# Side-chain substitutions in an antibody Fv modelled against a RelE/ParE family toxin

Target, a type II toxin-antitoxin system RelE/ParE family toxin from an Anaerolineae bacterium: MAGYKVVLSKRASKGLARLSPAARRTAEQVIETYLTTTPLTPIPGKTKRLRGKLAYLMQYDLSYGDRLWYWVDQAEHKVYIEYIGPHP

Starting Fv, heavy and light variable domains: VH: QVKLVESGGGVVQPGRSLRLSCEASGFTDGFNLMHWVRQAPGKGLEWVAVINSDGTQIYYADSVKGRFTISRDNSKNTVFMQMDSLRAEDTAVYYCHREDFDDDYYFDYWGQGTLVTVSS VL: DIQMTQSPSTLSASVGDRVTITCRASQSIDDFLAWYQQKAGKAPKLLIYKASTLQSGVPSRFSGSGSETDFTLTISSLQPDDVATYYCQQDKNITDTFGQGTKVEIK

Modelled complex:
Amino acid sequence: MAGYKVVLSKRASKGLARLSPAARRTAEQVIETYLTTTPLTPIPGKTKRLRGKLAYLMQYDLSYGDRLWYWVDQAEHKVYIEYIGPHP
Amino acid sequence: QVKLVESGGGVVQPGRSLRLSCEASGFTDGFNLMHWVRQAPGKGLEWVAVINSDGTQIYYADSVKGRFTISRDNSKNTVFMQMDSLRAEDTAVYYCHREDFDDDYYFDYWGQGTLVTVSS
Amino acid sequence: DIQMTQSPSTLSASVGDRVTITCRASQSIDDFLAWYQQKAGKAPKLLIYKASTLQSGVPSRFSGSGSETDFTLTISSLQPDDVATYYCQQDKNITDTFGQGTKVEIK
């Protein structure tokens, strides 16, 4: 069974490191489980597609105040994480 | 102060190449999109190309596809545009245009432009 | 691809006049429409984004309205400083399509 390879941008890696320990643990779990296995399956209340110029991105709500932005390359079986950080 | 500085413009003959650079300084970390937008003398604005923060999303206007290549080197905070097989209709001022998407704030920045003239 | 059509191409008005510029998209862009001002020899300056949100530092005589395919930029009382070319731009997607521009002049 093919899984997805998750690739963090340099910015996303820095954002991950800046999270609180609890929030970072949650983000790492999302990366290791959801994003690696079924990143195309929406999770109501957790995932949504961004709008406008950012519509190529999905958002995963890590916790109140933190989120993860990503897109899925189905052809290459990769998930690119572009941003990890606080909610506006 | 944040700043975008384009360079690499000049006068060249048709069929030749030029490489434009756009150096960004003073910007904070965050998700950004970098564009090239050009304007022929006396004409309107024409979007040319875009590259996202990690270089994984790249798109071109049909008028330049196959001839121009946008790239970036984040260690130098610089975006490039390699322009091959230049034509007279590529004569324009080329602007570097940056959009920052940080903490849901939207910021829009333009360089002063660099002139490319393609003539016999 | 999304095409943006502006009208008029050129507009002459007196100081104090209400000026209206329209922009039509070839397909719905929701409210993802920006307006730029460009003065001769200078880079464009963002005036309005999301159809109606004024950018910080832009005079309140500028306003934007519309959604879907039909959009309007209004200058409630034209000032000499407003002599410029105005562009609409769709930002529904990552490929920024501009209208052809509207040149505003003082009579």

The site spanned a target helix bearing Arg11, a loop running from Arg51 to Leu57, and strands carrying Trp69, Trp71, Tyr80 and Glu82. In the starting design, heavy Phe31 lay against target Leu54, Leu57 and Trp69, while CDR-H2 reached Arg11 and Glu82. Acidic residues from CDR-H3 and CDR-L3 met target Lys53.

All structures and binding outcomes described here were computed, and none was measured. Residues were numbered sequentially along each chain, without an antibody numbering scheme. Each candidate was made from the running best and compared with it.

## CDR-H2 and the hydrophobic contacts of CDR-H3 and CDR-L3

Predicted binding after heavy Ser53Asp and light Asn93Glu was stronger. Heavy Ser53 had hydrogen-bonded to target Arg11, whereas the aspartate lay against that arginine and formed a salt bridge. Light residue 93 stayed at the fringe of target Lys53, and light Asp30 lost its salt bridge to target Arg51. The new charge pair was a plausible source of the gain, although neither substitution was tested alone. Both were carried forward.

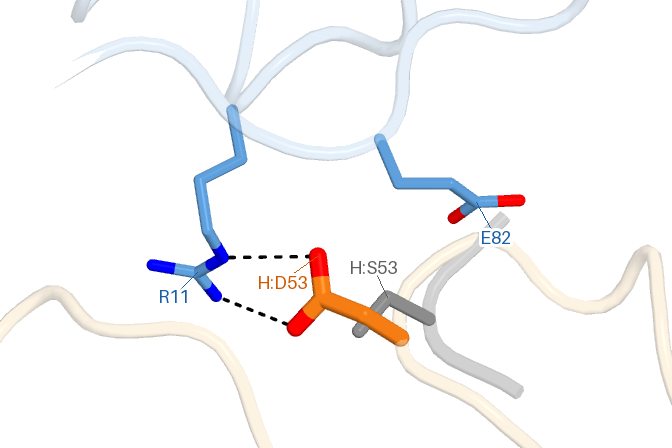
Heavy Ser53Asp is shown near target Arg11 and Glu82, with the old side chain gray, the new one orange and target residues blue. In every panel, a dashed line is a polar contact in that particular model; the text follows the consensus of the predictions, so the two can differ.

The heavy Phe101Ile variant, set beside the running best, was predicted to bind more weakly. The CDR-H3 phenylalanine had rested on target Lys53 and Leu54. With isoleucine the pose shifted, residue 101 made a backbone hydrogen bond to target Lys14, and heavy Asp29 and Asp53 lost contacts with target Arg11. A smaller, branched side chain apparently could not replace the broad face of the ring.

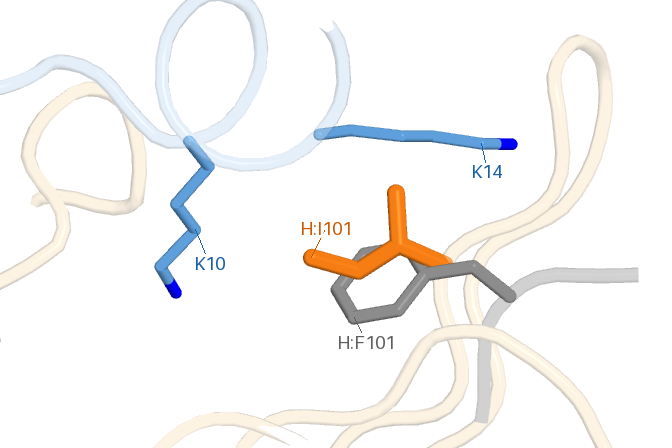
Heavy Phe101Ile is shown near target Lys10 and Lys14, with the old binder laid onto the new pose.

Against the running best, heavy Asp54Glu with heavy Gln57Asn likely lost on binding by a wide margin. The model could not place this candidate reliably. Heavy Asp54 had touched target Ser9 and sat close to the like charge of Glu82, while heavy Gln57 had lain on target Tyr56. A longer acid may have worsened the repulsion, and a shorter amide may have fallen short of the tyrosine.

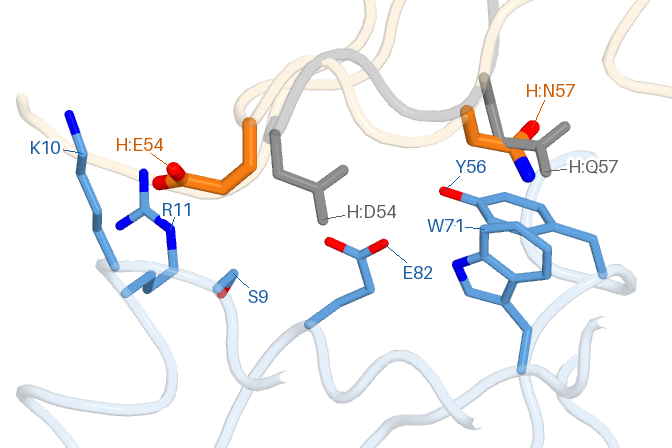
Heavy Asp54Glu and Gln57Asn are shown with target Ser9, Arg11, Tyr56, Trp71 and Glu82.

The variant with heavy Asp53Tyr and heavy Thr56Ile was expected to bind much less tightly than the running best. No dependable pose emerged. Tyrosine removed the charge that had paired with target Arg11. Isoleucine lacked the hydroxyl with which heavy Thr56, seated against target Tyr80, could hydrogen-bond to Glu82. Either loss could have been responsible.

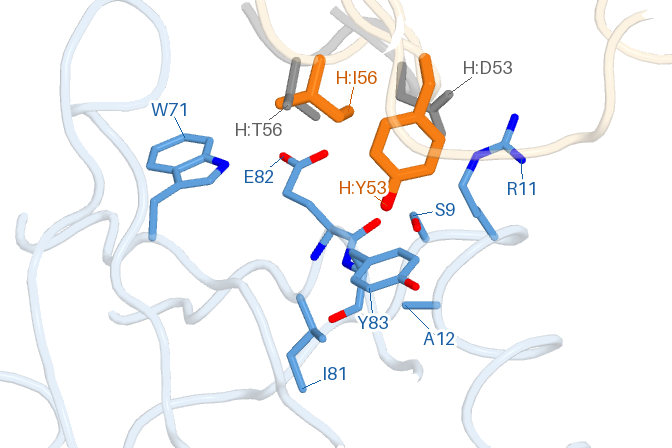
Heavy Asp53Tyr and Thr56Ile are laid onto the earlier pose near target Arg11, Trp71 and Glu82.

The light Ile94Leu variant was projected to show weaker binding than the running best. Ile94, in CDR-L3, had only grazed target Lys53 and Tyr56. In a shifted pose, the leucine met target Leu8 and Ser13 and formed a main-chain hydrogen bond with Leu8, while heavy Asp29 lost its backbone bond to target Arg11. The faint original contacts did not explain why an isomer should move the complex.

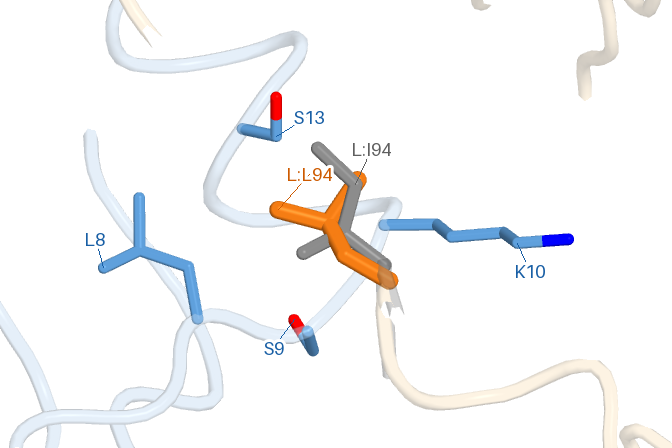
Light Ile94Leu is shown with target Leu8, Ser9, Lys10 and Ser13, with the old binder laid onto the new pose.

Under heavy Phe101Pro, computed affinity for the target went down. The Fv adopted a different pose, in which residue 101 exchanged its packing on target Lys53 and Leu54 for a backbone hydrogen bond to Lys14. Proline also restricts the backbone, but the similar result with isoleucine suggested that losing the aromatic ring was the common cause.

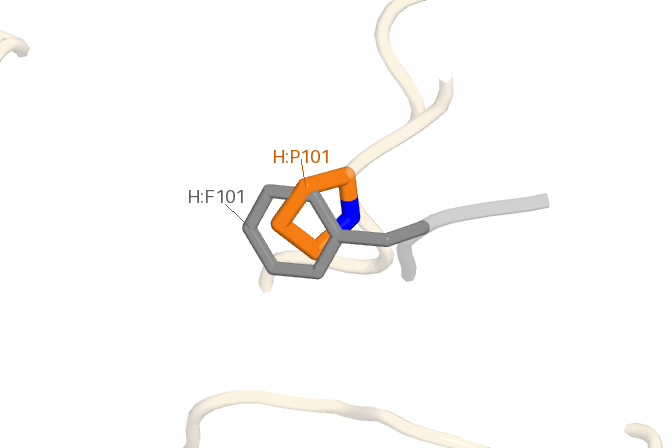
Heavy Phe101Pro is shown with the old binder laid onto the new pose and no target residue near enough to draw.

## CDR-H1 and the surroundings of target Lys53

Modelled binding after heavy Leu33Asp and light Asp91Gly was far weaker. The complex had no trustworthy arrangement. Both original residues had pressed against target Lys53, and light Asp91 had also formed a salt bridge and a main-chain hydrogen bond with it. The new acid at heavy 33 did not rescue the pair, perhaps because the lysine's long aliphatic stem needed close packing.

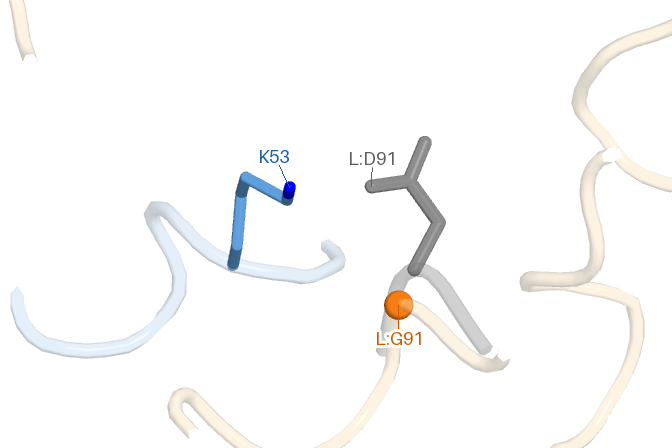
Light Asp91Gly is laid onto the earlier pose beside target Lys53.

The heavy Gly30Ala variant, compared with the running best, was predicted to bind more tightly. Residue 30 kept its backbone hydrogen bond to target Arg11, and neighbouring heavy Phe31 gained packing against that arginine. Alanine allows fewer backbone conformations than glycine and may have steadied CDR-H1. The substitution was retained.

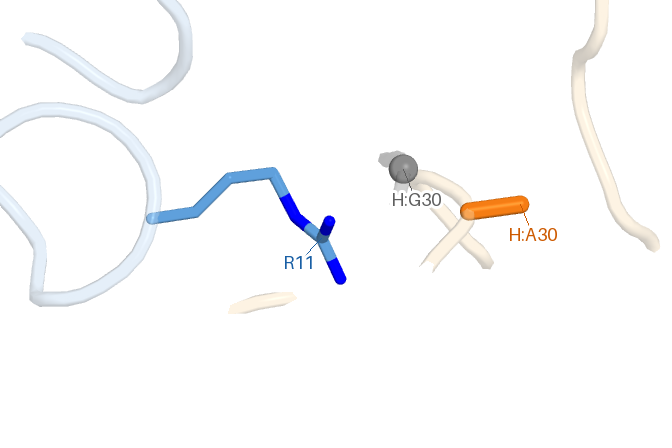
Heavy Gly30Ala is shown beside target Arg11.

Against the running best, heavy Asn32Leu with light Asp96Phe likely lost heavily on binding. No convincing pose was found. Heavy Asn32 had made only glancing contact with target Arg11, but light Asp96 had formed a salt bridge with target Lys53. Replacing that acid with a bulky nonpolar ring was the more evident liability, though an effect of leucine on CDR-H1 could not be excluded.

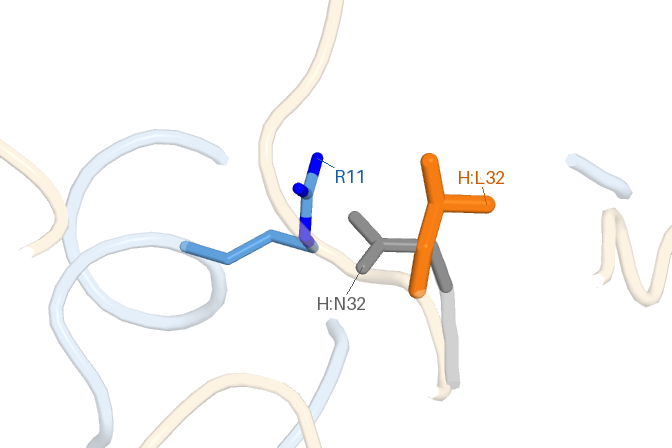
Heavy Asn32Leu is laid onto the earlier pose near target Arg11.

The variant with heavy Asp103Ile and light Ile94Phe was expected to bind far less tightly than the running best. Heavy Asp103 had hydrogen-bonded to target His87 and, through its backbone, to Pro88. Isoleucine merely rested against them. Light Phe94 lay on target Tyr56, as Ile94 had. Elsewhere, heavy Asn52 and Thr56 lost hydrogen bonds to target Glu82 and Trp71, respectively. New salt bridges to target Arg18 and Arg51 apparently did not offset these losses.

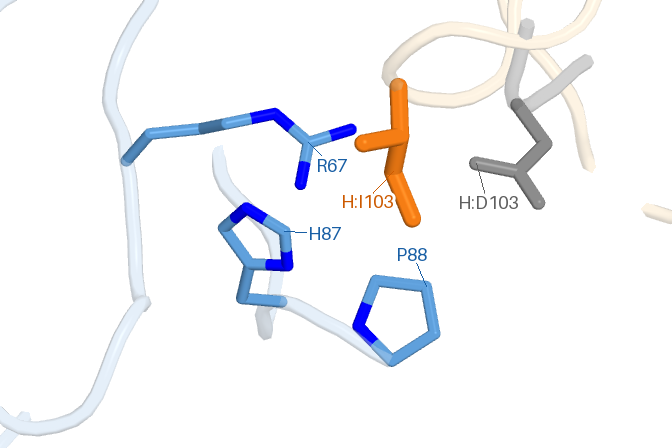
Heavy Asp103Ile is shown with target Arg67, His87 and Pro88.

The variant with heavy Asn32Pro and light Asp91Thr was projected to show much weaker binding than the running best. The pose changed, leaving heavy Pro32 without a steady target contact. Light residue 91, formerly packed and charge-paired with target Lys53, only brushed Lys10. Proline may have distorted CDR-H1, or the branched threonine may have fitted poorly beside Lys53.

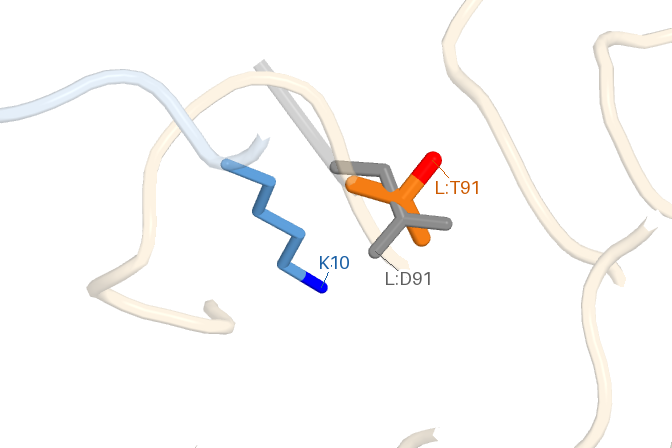
Light Asp91Thr is shown near target Lys10, with the old binder laid onto the new pose.

Under heavy Glu99Ala and light Asp91Arg, computed affinity went down sharply. The model did not settle on a pose. Each acid had packed against target Lys53 and formed a salt bridge with it. Besides removing those pairings, the substitutions placed a large positive side chain beside the lysine, where it would probably be both crowded and repelled.

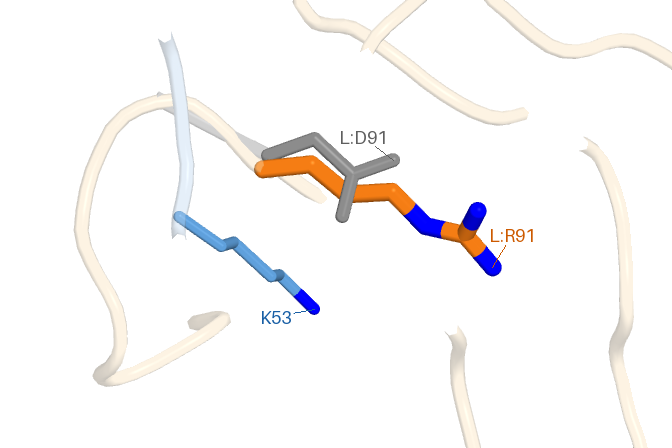
Light Asp91Arg is laid onto the earlier pose beside target Lys53.

## The region around target Glu82, Tyr56 and Lys53

Predicted binding after heavy Asp54Gly and heavy Gln57Lys was stronger. Glycine removed the acid that had faced target Glu82, and its backbone hydrogen-bonded to that glutamate. Lysine preserved the glutamine's packing on target Tyr56 and Trp71, rings that suit a long side chain with a positive tip. Relief of repulsion was consistent with the earlier Asp54Glu candidate, but neither substitution was isolated. Both were kept.

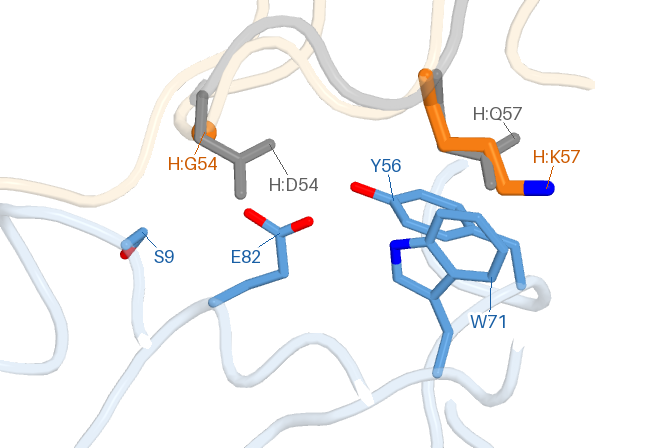
Heavy Asp54Gly and Gln57Lys are shown with target Ser9, Tyr56, Trp71 and Glu82.

The variant with heavy Asn52Ser and heavy Glu99Val, relative to the running best, was predicted to bind more tightly. Serine kept the hydrogen bond to target Glu82 and packed against Tyr56, to which asparagine had hydrogen-bonded. Valine gave up the salt bridge to target Lys53 and scarcely reached it, while heavy Phe101 gained packing there. The contacts did not clearly explain the gain, although light Asp91 and Asp96 may already have supplied enough countercharge. The pair was carried forward.

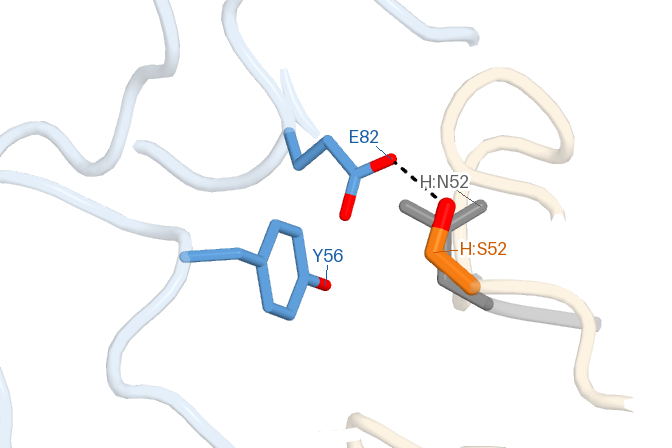
Heavy Asn52Ser is shown with target Tyr56 and Glu82.

Against the running best, light Asp91Asn likely tied on binding. Asparagine lost the salt bridge to target Lys53 but kept the packing and main-chain hydrogen bond. Heavy His35 and Tyr106 gained contacts with the lysine, while heavy Asp103 lost its hydrogen bond to target His87. Shape thus seemed to matter more than charge at light 91. The aspartate remained in place.

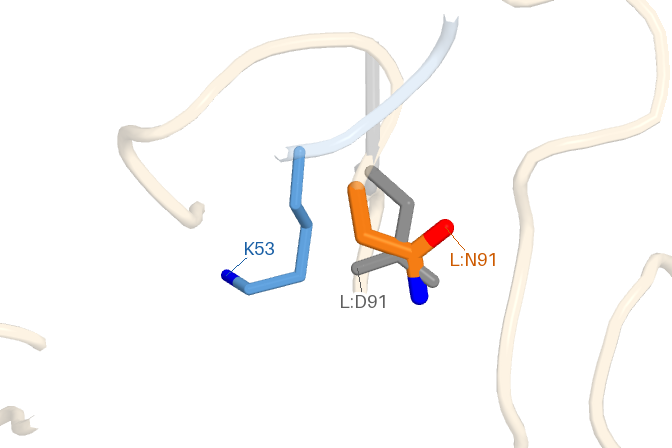
Light Asp91Asn is shown beside target Lys53.

## The final interface

The overall best design carried heavy Gly30Ala, Asn52Ser, Ser53Asp, Asp54Gly, Gln57Lys and Glu99Val, together with light Asn93Glu. It was predicted to bind far more strongly than the starting Fv, and its interface was modelled with confidence.

Final sequence: VH: QVKLVESGGGVVQPGRSLRLSCEASGFTDAFNLMHWVRQAPGKGLEWVAVISDGGTKIYYADSVKGRFTISRDNSKNTVFMQMDSLRAEDTAVYYCHRVDFDDDYYFDYWGQGTLVTVSS VL: DIQMTQSPSTLSASVGDRVTITCRASQSIDDFLAWYQQKAGKAPKLLIYKASTLQSGVPSRFSGSGSETDFTLTISSLQPDDVATYYCQQDKEITDTFGQGTKVEIK

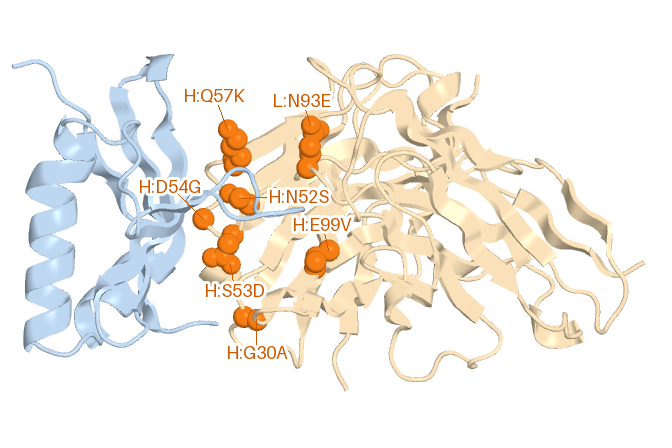
The final complex is shown with the target pale blue, the binder pale orange and side chains that differ from the start as orange spheres.

At target Arg11, the predictions favored acids at heavy 29 and 53 and backbone hydrogen bonds from CDR-H1, with alanine preferred to glycine at heavy 30. Around target Glu82, they favored small hydrogen-bonding residues at heavy 52 and 56 and glycine at heavy 54. A long side chain at heavy 57 lay along target Tyr56 and Trp71.

Aromatic rings suited the patch around target Leu54. Heavy Phe31, never varied, covered it, and heavy Phe101 outperformed both replacements. Target Lys53 was best served by packing from heavy Leu33, an acid at light 96, and aspartate or asparagine at light 91, whereas the acid at heavy 99 was dispensable. The best design also kept light Ile94 against target Tyr56 and heavy Asp103 bonded to target His87.

The predictions argued against an acid facing target Glu82, a positive charge beside target Lys53, and nonpolar replacements at heavy 32, 56 and 103 or light 96, although these lessons came from paired substitutions. Single substitutions gave firmer grounds for keeping the ring at heavy 101 and avoiding leucine at light 94.